# Minibinder design against a Kiloniella PAS fold-4 protein

The target was a PAS fold-4 domain-containing protein from Kiloniella, and the sequence used may be a single domain of it.

Target sequence: MLEIGRDLEISINHPAIKGFLNLCDQARGKRQMSLDLIQSRPFVPYWSTLIVNRWHEDKQDFLYSFWGSKLSSIYGMDLTGKYILRGEFKSTEKVFWNAHKDVITDLNPVYLNTSIHWLNKEHQSFNAVIIPMERNDKITETIAYIAFDN

Starting binder, 63 residues: MKNYKDKVEVEEIELEDGKKLFRIRATFKDGSKIEAFTFNEERKDKYVELFEEVIEEVKEEEQ

Backbone model:
Amino acid sequence: MLEIGRDLEISINHPAIKGFLNLCDQARGKRQMSLDLIQSRPFVPYWSTLIVNRWHEDKQDFLYSFWGSKLSSIYGMDLTGKYILRGEFKSTEKVFWNAHKDVITDLNPVYLNTSIHWLNKEHQSFNAVIIPMERNDKITETIAYIAFDN
Amino acid sequence: MKNYKDKVEVEEIELEDGKKLFRIRATFKDGSKIEAFTFNEERKDKYVELFEEVIEEVKEEEQ
Repeated sequence: MLEIGRDLEISINHPAIKGFLNLCDQARGKRQMSLDLIQSRPFVPYWSTLIVNRWHEDKQDFLYSFWGSKLSSIYGMDLTGKYILRGEFKSTEKVFWNAHKDVITDLNPVYLNTSIHWLNKEHQSFNAVIIPMERNDKITETIAYIAFDN
Repeated sequence: MKNYKDKVEVEEIELEDGKKLFRIRATFKDGSKIEAFTFNEERKDKYVELFEEVIEEVKEEEQ
């Protein structure tokens, strides 16, 4: 068993994170996740807290190309069309940038959990997993799924 | 520095299959935190450095 306990604060063992990853594994088989797969009907329940990012070589940064509607409601902003390194929380943005860069570089998931009042929501802790997404036979995009503790 | 209570901790968690999972946690004065989990030792070390930078940046912004 890969559980390290029943602590829901641990992203790897969070039931919603595990459920999302299991569904991804069923859909993709041996391939990486893709836009077509994440847009399919089994994933509809996950869209509201989903994020898609795309690496832009000329910017050396990740563009937010999809920002789930529940994230807009919770955080009061829609980051679609923005880059990760916005300059508001420089070091925290570097953590996200590096996590996304690691994912497209070594193709392994990254797990994050935070309760920092990033985006002015200090009472909103979350658990996140970031995985690679393939497009046109390249891995330059990521899918992040966010699970909240409520 | 003498009012500094923030810290970065690393916990090694041995799973039932023998794998080591690293939990990197930064805790801040207000009780908030950021955590990363990885099986990769290089990535663990990278996150320790980054989390220390986050602590210093938050501390400076609070000044």

The site comprised a target strand from Val110 to Ser115, a helical stretch from Ser91 to Asp106, and an N-terminal patch around Ser11 and Ile12. The binder laid its third strand along the target strand and its helix against the helical stretch.

All structures and binding changes here come from a model's predictions, not from measurement. Each mutant was built on and compared with the template, the best design up to that point. Edited residues always belong to the binder, and the residues they touch belong to the target.

## The binder helix and its neighboring strand

The first mutant combined A36V and E57M. Ala36, in the third strand, had grazed Tyr111 and Leu112, while Glu57, in the helix, had packed and hydrogen-bonded against Lys90 and Ser91. The mutant outperformed the start in silico by a wide margin and became the template. Val36 added a light touch on Val110, and Met57 traded the hydrogen bonds for packing that extended to Lys94. Valine's preference for strands may have steadied the binding edge, but the edits were not tested separately.

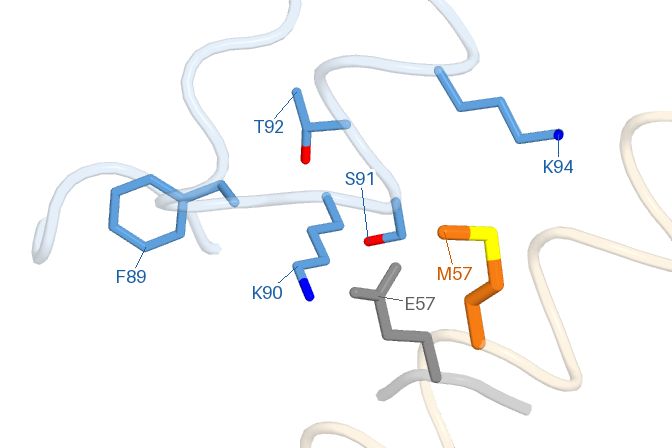
E57M is shown near target Lys90, Ser91 and Lys94, with the old side chain gray, the new one orange and target residues blue. The close-ups each come from a single predicted structure, whose polar contacts are dashed; some don't hold up in repeat predictions, and the text doesn't count them.

K33T came with the reversion M57E. Lys33 had hydrogen-bonded to Asn113 and, through its backbone, to Thr114 and Ser115; Met57 had rested on Lys90, Ser91 and Lys94. Predicted binding was essentially unchanged, so the template stayed. Thr33 kept backbone bonds to Thr114 and Ser115, and Glu57 bonded to Ser91 and formed a salt bridge with Lys94. Methionine thus seemed dispensable, which pointed indirectly to Val36 for the earlier gain.

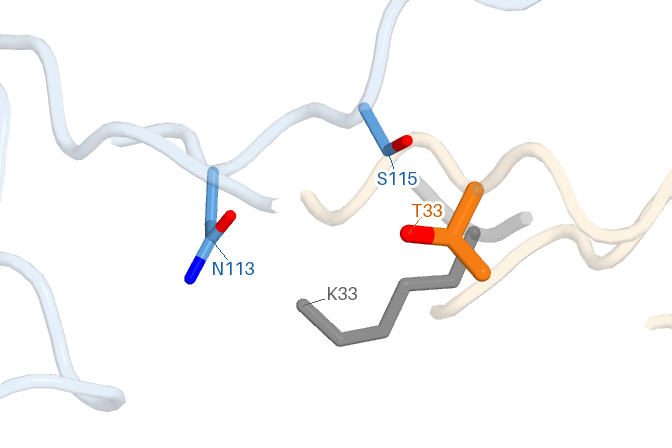
K33T is shown beside target Asn113 and Ser115.

R43A and L50I both altered the helix. Arg43 had formed a salt bridge with Asp106 and bonded to the backbone of Asn108 and Pro109; Leu50 had packed on Lys94 and Asn98. This mutant scored level with the template. Ala43 only brushed Asp102, Ile50 added Val95, and the pose shifted, moving binder Phe39 from target Ile12 to Asn108 and Pro109. The new packing may have offset the lost arginine bonds, or those exposed bonds may have contributed little.

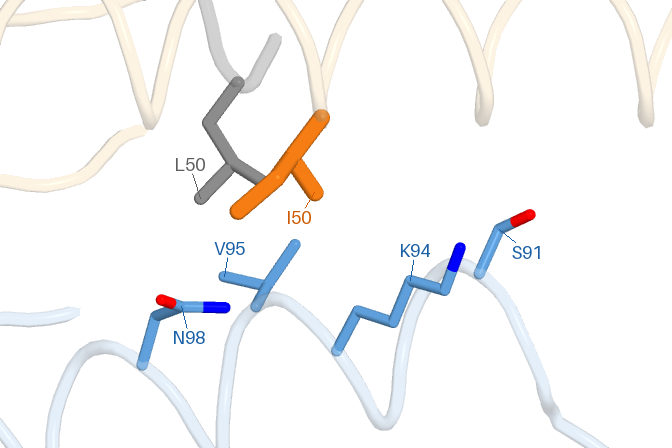
L50I is shown with target Ser91, Lys94, Val95 and Asn98.

## The paired strands

K33L replaced the lysine bonded to Asn113, Thr114 and Ser115, and V58T replaced a helix valine that scarcely reached Ser91. The calculation disfavored the pair. Leu33 kept the backbone pairing and packed on Ser115 but lost the Asn113 bond, while Thr58 gained a bond to Ser91. Leucine may fit this polar edge poorly, or threonine may weaken the helix; the contacts did not settle it.

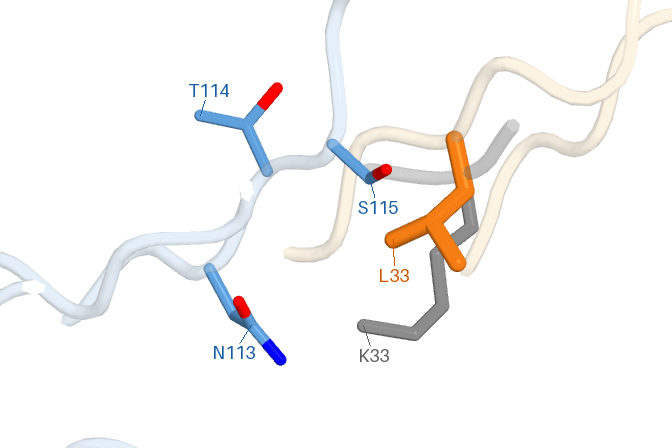
K33L is shown against target Asn113, Thr114 and Ser115.

E35Y changed a residue that paired backbone to backbone with Asn113, and R43G removed the arginine's links to Asp106, Asn108 and Pro109. The mutant scored far below the template, and the model could not place it reliably. Since alanine had been tolerated at 43, losing the arginine seemed an insufficient explanation. Glycine may have loosened the helix, or the bulky tyrosine may have disturbed the strand pairing.

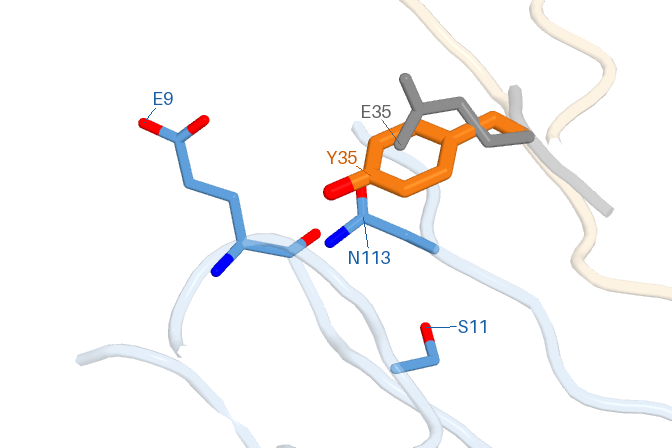
E35Y, laid onto the template's pose, is shown near target Glu9, Ser11 and Asn113.

Another mutant carried D30F, E35N and K46P. Asp30, in a loop, had packed on His123, Glu35 had paired with Asn113, and Lys46 had bonded to Asn98 and formed a salt bridge with Asp102. Predicted binding was sharply reduced, again without a trustworthy pose. Proline, which breaks a helix's backbone hydrogen bonding, was a natural suspect, though neither of the other edits could be cleared.

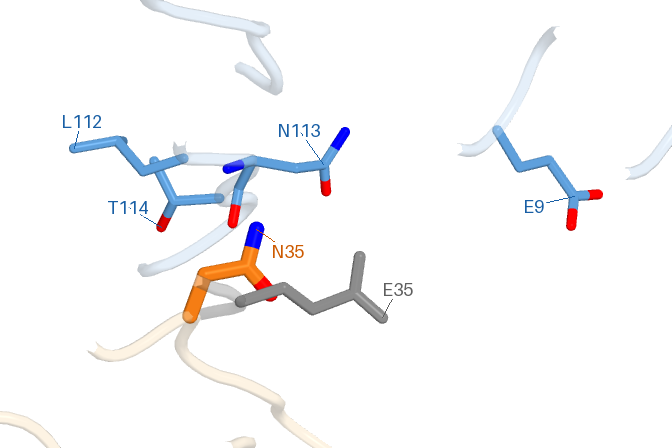
E35N, laid onto the template's pose, is shown near target Glu9, Leu112, Asn113 and Thr114.

E11K, K33T and I34M were tried together. Glu11, in the first strand, had lightly touched Arg6, Lys33 had bonded along Asn113 to Ser115, and Ile34 had packed on Val95 and Ile116. The combination underperformed in silico. Met34 spread further, to Thr92, Thr114 and Trp118, Thr33 held the backbone pairing, and Lys11 grazed Glu3. Broader packing did not ensure a better prediction, and the charge reversal near Arg6 may have cost more than it returned.

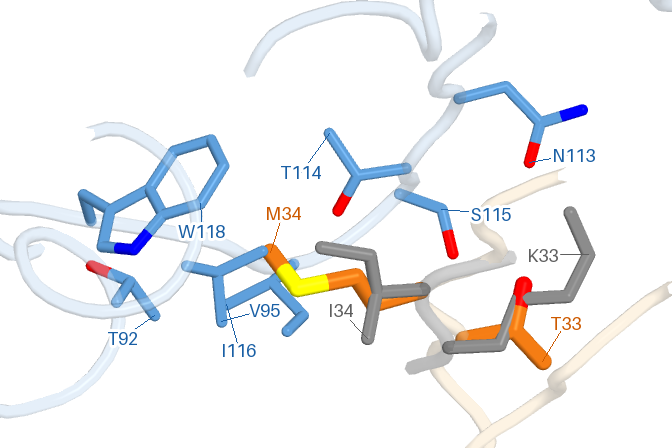
I34M and K33T are shown among target Thr92, Val95, Thr114, Ser115, Ile116 and Trp118.

I34M was also combined with S32A and M57E. Ser32 had packed on Ile116, Ile34 on Val95 and Ile116, and Met57 on Lys90, Ser91 and Lys94. These edits were expected to enhance affinity, and the mutant became the template, carrying Ala32, Met34, Val36 and the original Glu57. Ala32 brushed Ser115, Met34 packed on Val95 and Thr114, and Glu57 bonded to Ser91 again. The pose shifted, bringing binder Phe39 onto target Asn108 and Pro109 and binder Asn40 into a bond with target Asp106. A flexible methionine beside a small alanine may have let the binder seat better, but no edit could be credited alone.

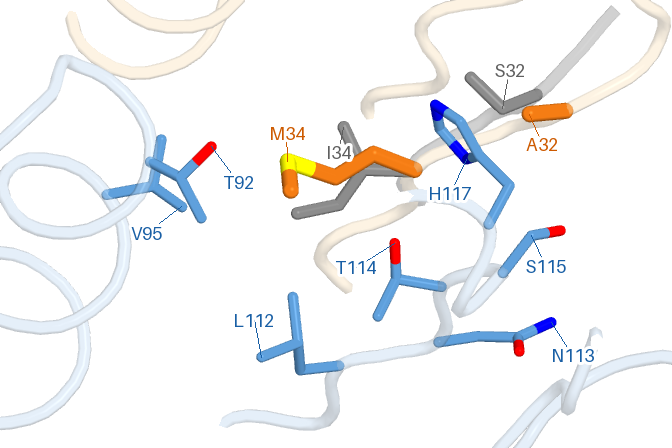
I34M and S32A are shown near target Val95, Thr114, Ser115 and His117.

## The flanks of the strand and helix

E14I, K33T and E53D formed the next mutant. Glu14 had skimmed Met1 and Leu2, Lys33 had made backbone bonds to Thr114 and Ser115, and Glu53 had formed a salt bridge with Lys94. The calculation showed no preference over the template. Thr33 preserved the pairing, while neither Ile14 nor the shorter Asp53 kept a steady contact. The Lys94 bridge appeared expendable here, as solvent-exposed charge pairs often are.

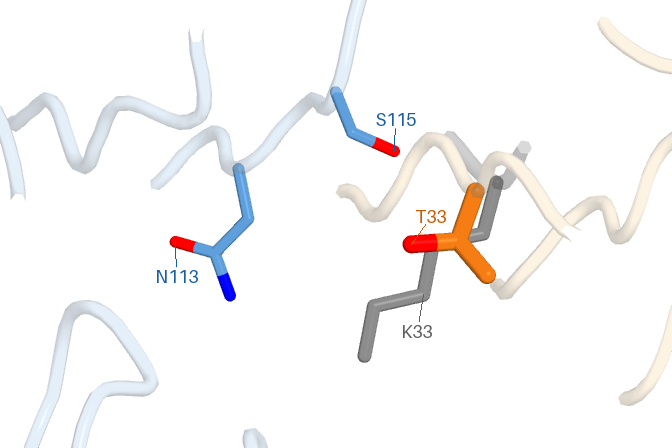
K33T is shown next to target Asn113 and Ser115.

L15F, R43Y and L50V changed the first strand and the helix. Leu15 had lacked a lasting contact, Arg43 had engaged Asn98 and Asp102, and Leu50 had covered Lys94, Val95 and Asn98. Predicted binding held about even. Phe15 reached Leu2, Tyr43 lay against Asp102 and Asp106, and Val50 retained Lys94 and Val95. Binder Lys46 took up bonds to target Asn98 and Asp102, perhaps standing in for the arginine.

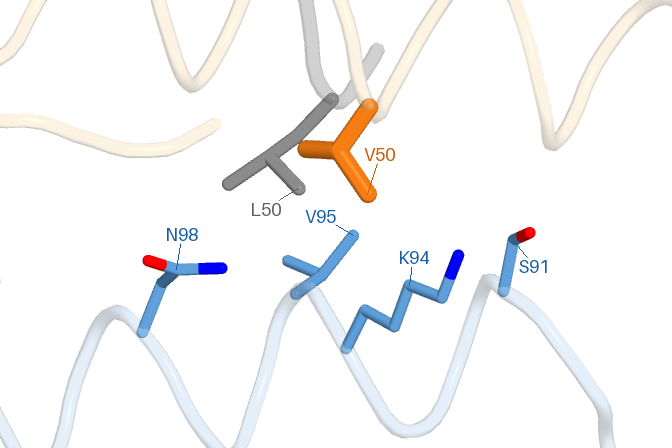
L50V is shown facing target Ser91, Lys94, Val95 and Asn98.

E11K and K33T were then tested as a pair. Glu11 had no regular partner in this template, and Lys33 paired with Thr114 and Ser115. The mutant scored below the template. Lys11 only grazed Glu3, and Thr33 kept the backbone bonds. Both mutants containing E11K had fallen, whereas K33T had appeared in neutral ones, so suspicion rested on Lys11, although its sparse contacts offered no clear mechanism.

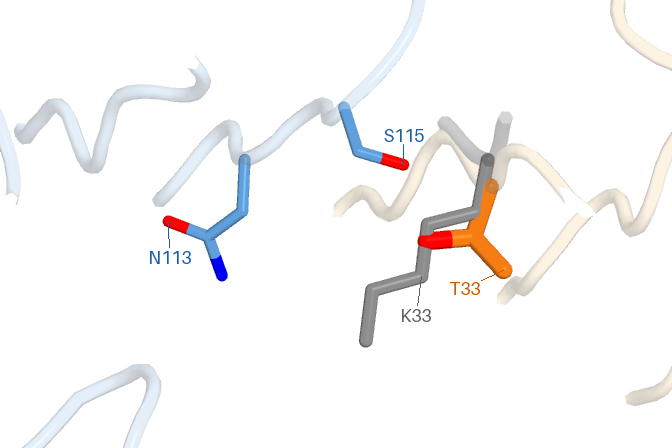
K33T is shown alongside target Asn113 and Ser115.

D6E joined K33T and E53D. Asp6 had sat in a loop without steady target contact, Lys33 had paired with the target strand, and Glu53 had bridged to Lys94. This set was expected to reduce affinity. Thr33 stayed paired, and Glu6 and Asp53 held no partner. The pose shifted, however: binder Leu21 left target Ile12, and binder Phe39 left target Asn108 and Pro109. K33T and E53D had been neutral alongside E14I, so either D6E did indirect harm or E14I had masked a cost.

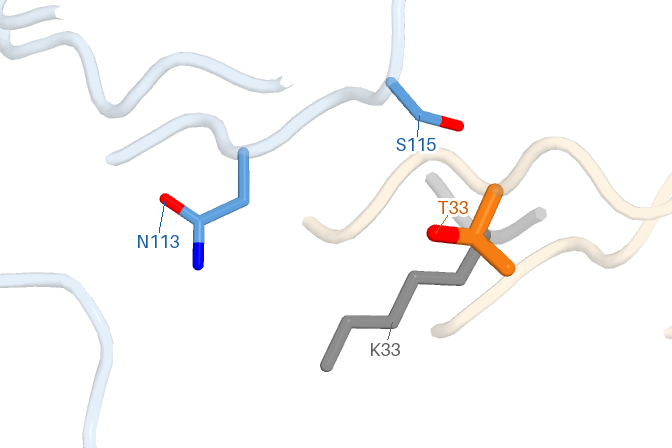
K33T is shown with target Asn113 and Ser115.

I13L, F51Y and E61L came next. Ile13 had just reached Leu2, Phe51 had packed on Val95, and Glu61 had made no consistent contact. The mutant neither outperformed nor underperformed in silico. Leu13 packed on Ile10, Tyr51 stayed on Val95, and Leu61 brushed Leu119. Keeping the aromatic ring probably preserved the role of position 51, and the added peripheral contacts brought no net gain.

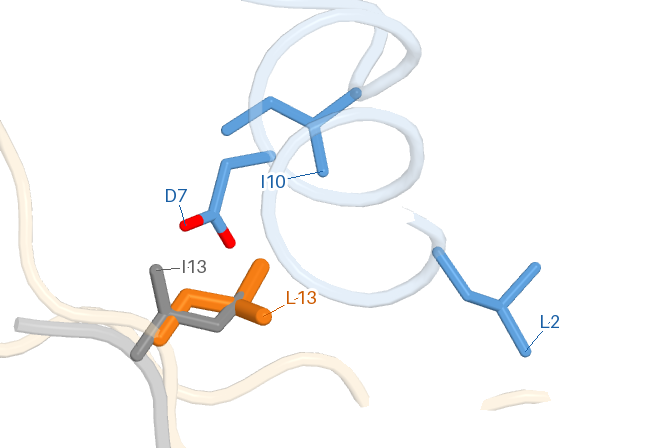
I13L is shown near target Leu2, Asp7 and Ile10.

## The third strand and its surroundings

E35D and F37M edited the middle of the pairing. Glu35 had made backbone and side-chain bonds with Asn113, and Phe37 had paired with Tyr111 while packing on it and Ser11. Predicted binding was about the same. Asp35 kept the backbone bond and packed on Asn113, and Met37 reproduced the phenylalanine's contacts. An intact backbone register seemed to matter more than an aromatic ring at 37.

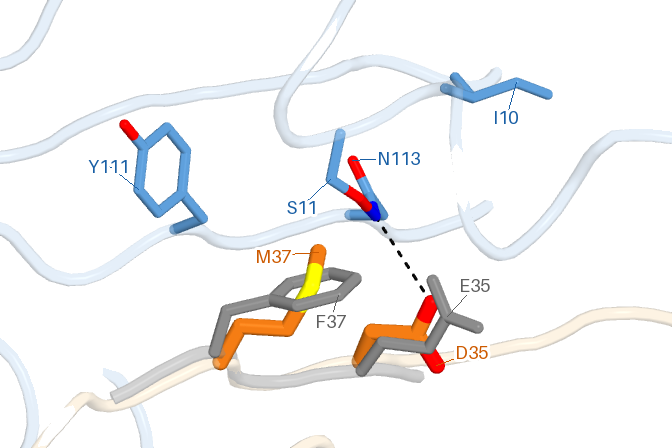
F37M and E35D are shown with target Ile10, Ser11, Tyr111 and Asn113.

L15T replaced a leucine with no stable target contact, and F39Y added a hydroxyl to the loop residue packed on Asn108 and Pro109. The calculation strongly disfavored this mutant. Thr15 found no partner, and Tyr39 left that loop and only grazed Ile12, while binder Asn40 lost its bond to target Asp106. The hydroxyl may have been hard to accommodate there, though Thr15 could also have weakened the binder's own fold.

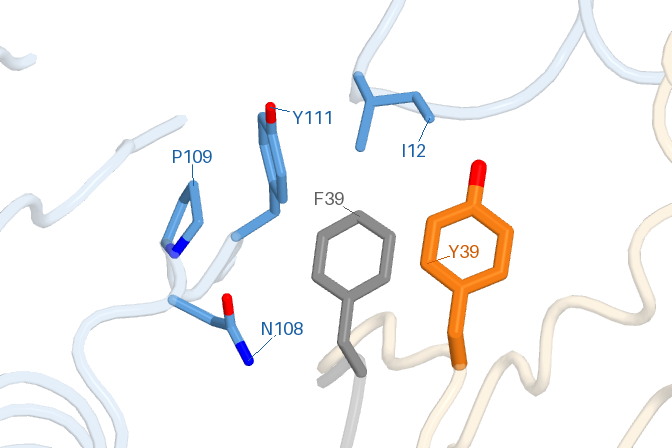
F39Y is shown among target Ile12, Asn108, Pro109 and Tyr111.

K33E reversed the charge of the residue paired with Thr114 and Ser115, and E57L replaced the glutamate that packed on Lys90 and bonded to Ser91. Predicted binding was greatly reduced. Glu33 retained the backbone bonds, whereas Leu57 merely packed on Ser91. Methionine had served at 57 without hydrogen bonds, so their loss was probably not the whole cause. Leucine's shorter reach may have mattered, as may repulsion between Glu33 and target Glu9, which had formed a salt bridge with Lys33 in the starting design.

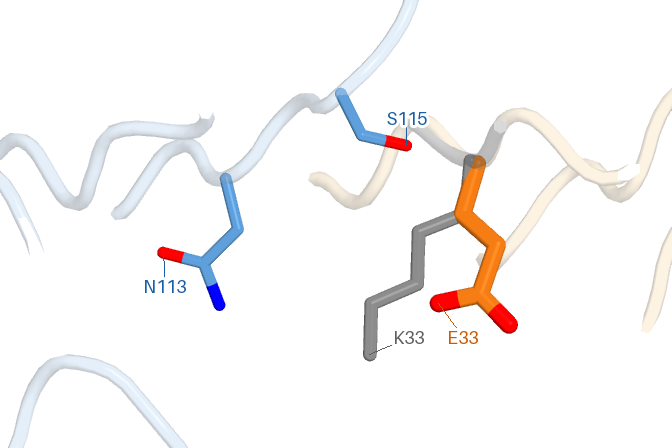
K33E is shown beside target Asn113 and Ser115.

E14G, L21Q and E57A were combined. Glu14 had lightly touched Met1 and Leu2, Leu21 in the second strand had packed on Ile12, and Glu57 had engaged Lys90 and Ser91. The mutant scored below the template. Gly14 lost contact, Gln21 only skimmed Ile12 and Tyr111, and Ala57 scarcely reached Ser91. Thinner packing on both flanks was a plausible cause, as was glycine in a strand.

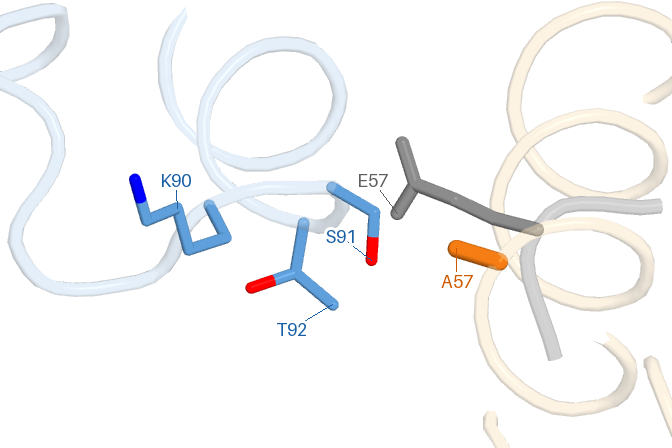
E57A is shown near target Lys90, Ser91 and Thr92.

## The complete interface

The best design was the template carrying S32A, I34M and A36V. It far outperformed the start in silico, and its interface was predicted with confidence.

Final sequence: MKNYKDKVEVEEIELEDGKKLFRIRATFKDGAKMEVFTFNEERKDKYVELFEEVIEEVKEEEQ

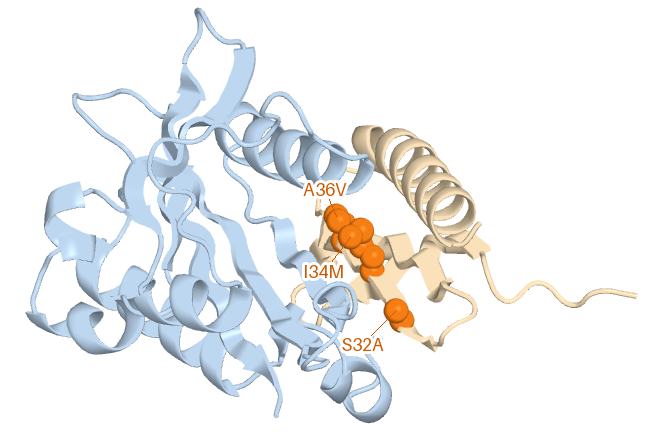
The whole final complex is shown with the target pale blue, the binder pale orange and the side chains that differ from the start as orange spheres.

The predictions favored a binder whose residues 33, 35 and 37 paired by backbone with target Ser115, Asn113 and Tyr111. The preferred strand had lysine at 33, a small alanine at 32, methionine at 34 against target Val95 and Thr114, and valine at 36. An acidic residue at 35 and a large nonpolar one at 37 were compatible with this pairing. On the flanks, the favored design set Phe39 on target Asn108 and Pro109, and Leu21 on target Ile12.

Along the binder helix, the calculation accepted leucine, isoleucine or valine at 50 and an aromatic ring at 51, both facing target Val95. At 57 it favored a long side chain, glutamate or methionine, able to reach target Lys90 and Ser91. Binder Tyr47 bonded to target Asn98 and Asp102 and binder Val54 packed on target Ser91, but neither was varied. The salt bridges from binder positions 43 and 53 appeared replaceable.

The predictions argued for avoiding proline or glycine in the helix, charge reversals at 11 and 33, tyrosine or asparagine at 35, tyrosine at 39, a polar residue at 21, and leucine or alanine at 57. Each was tested only alongside other edits, so these remain cautions drawn from computed combinations.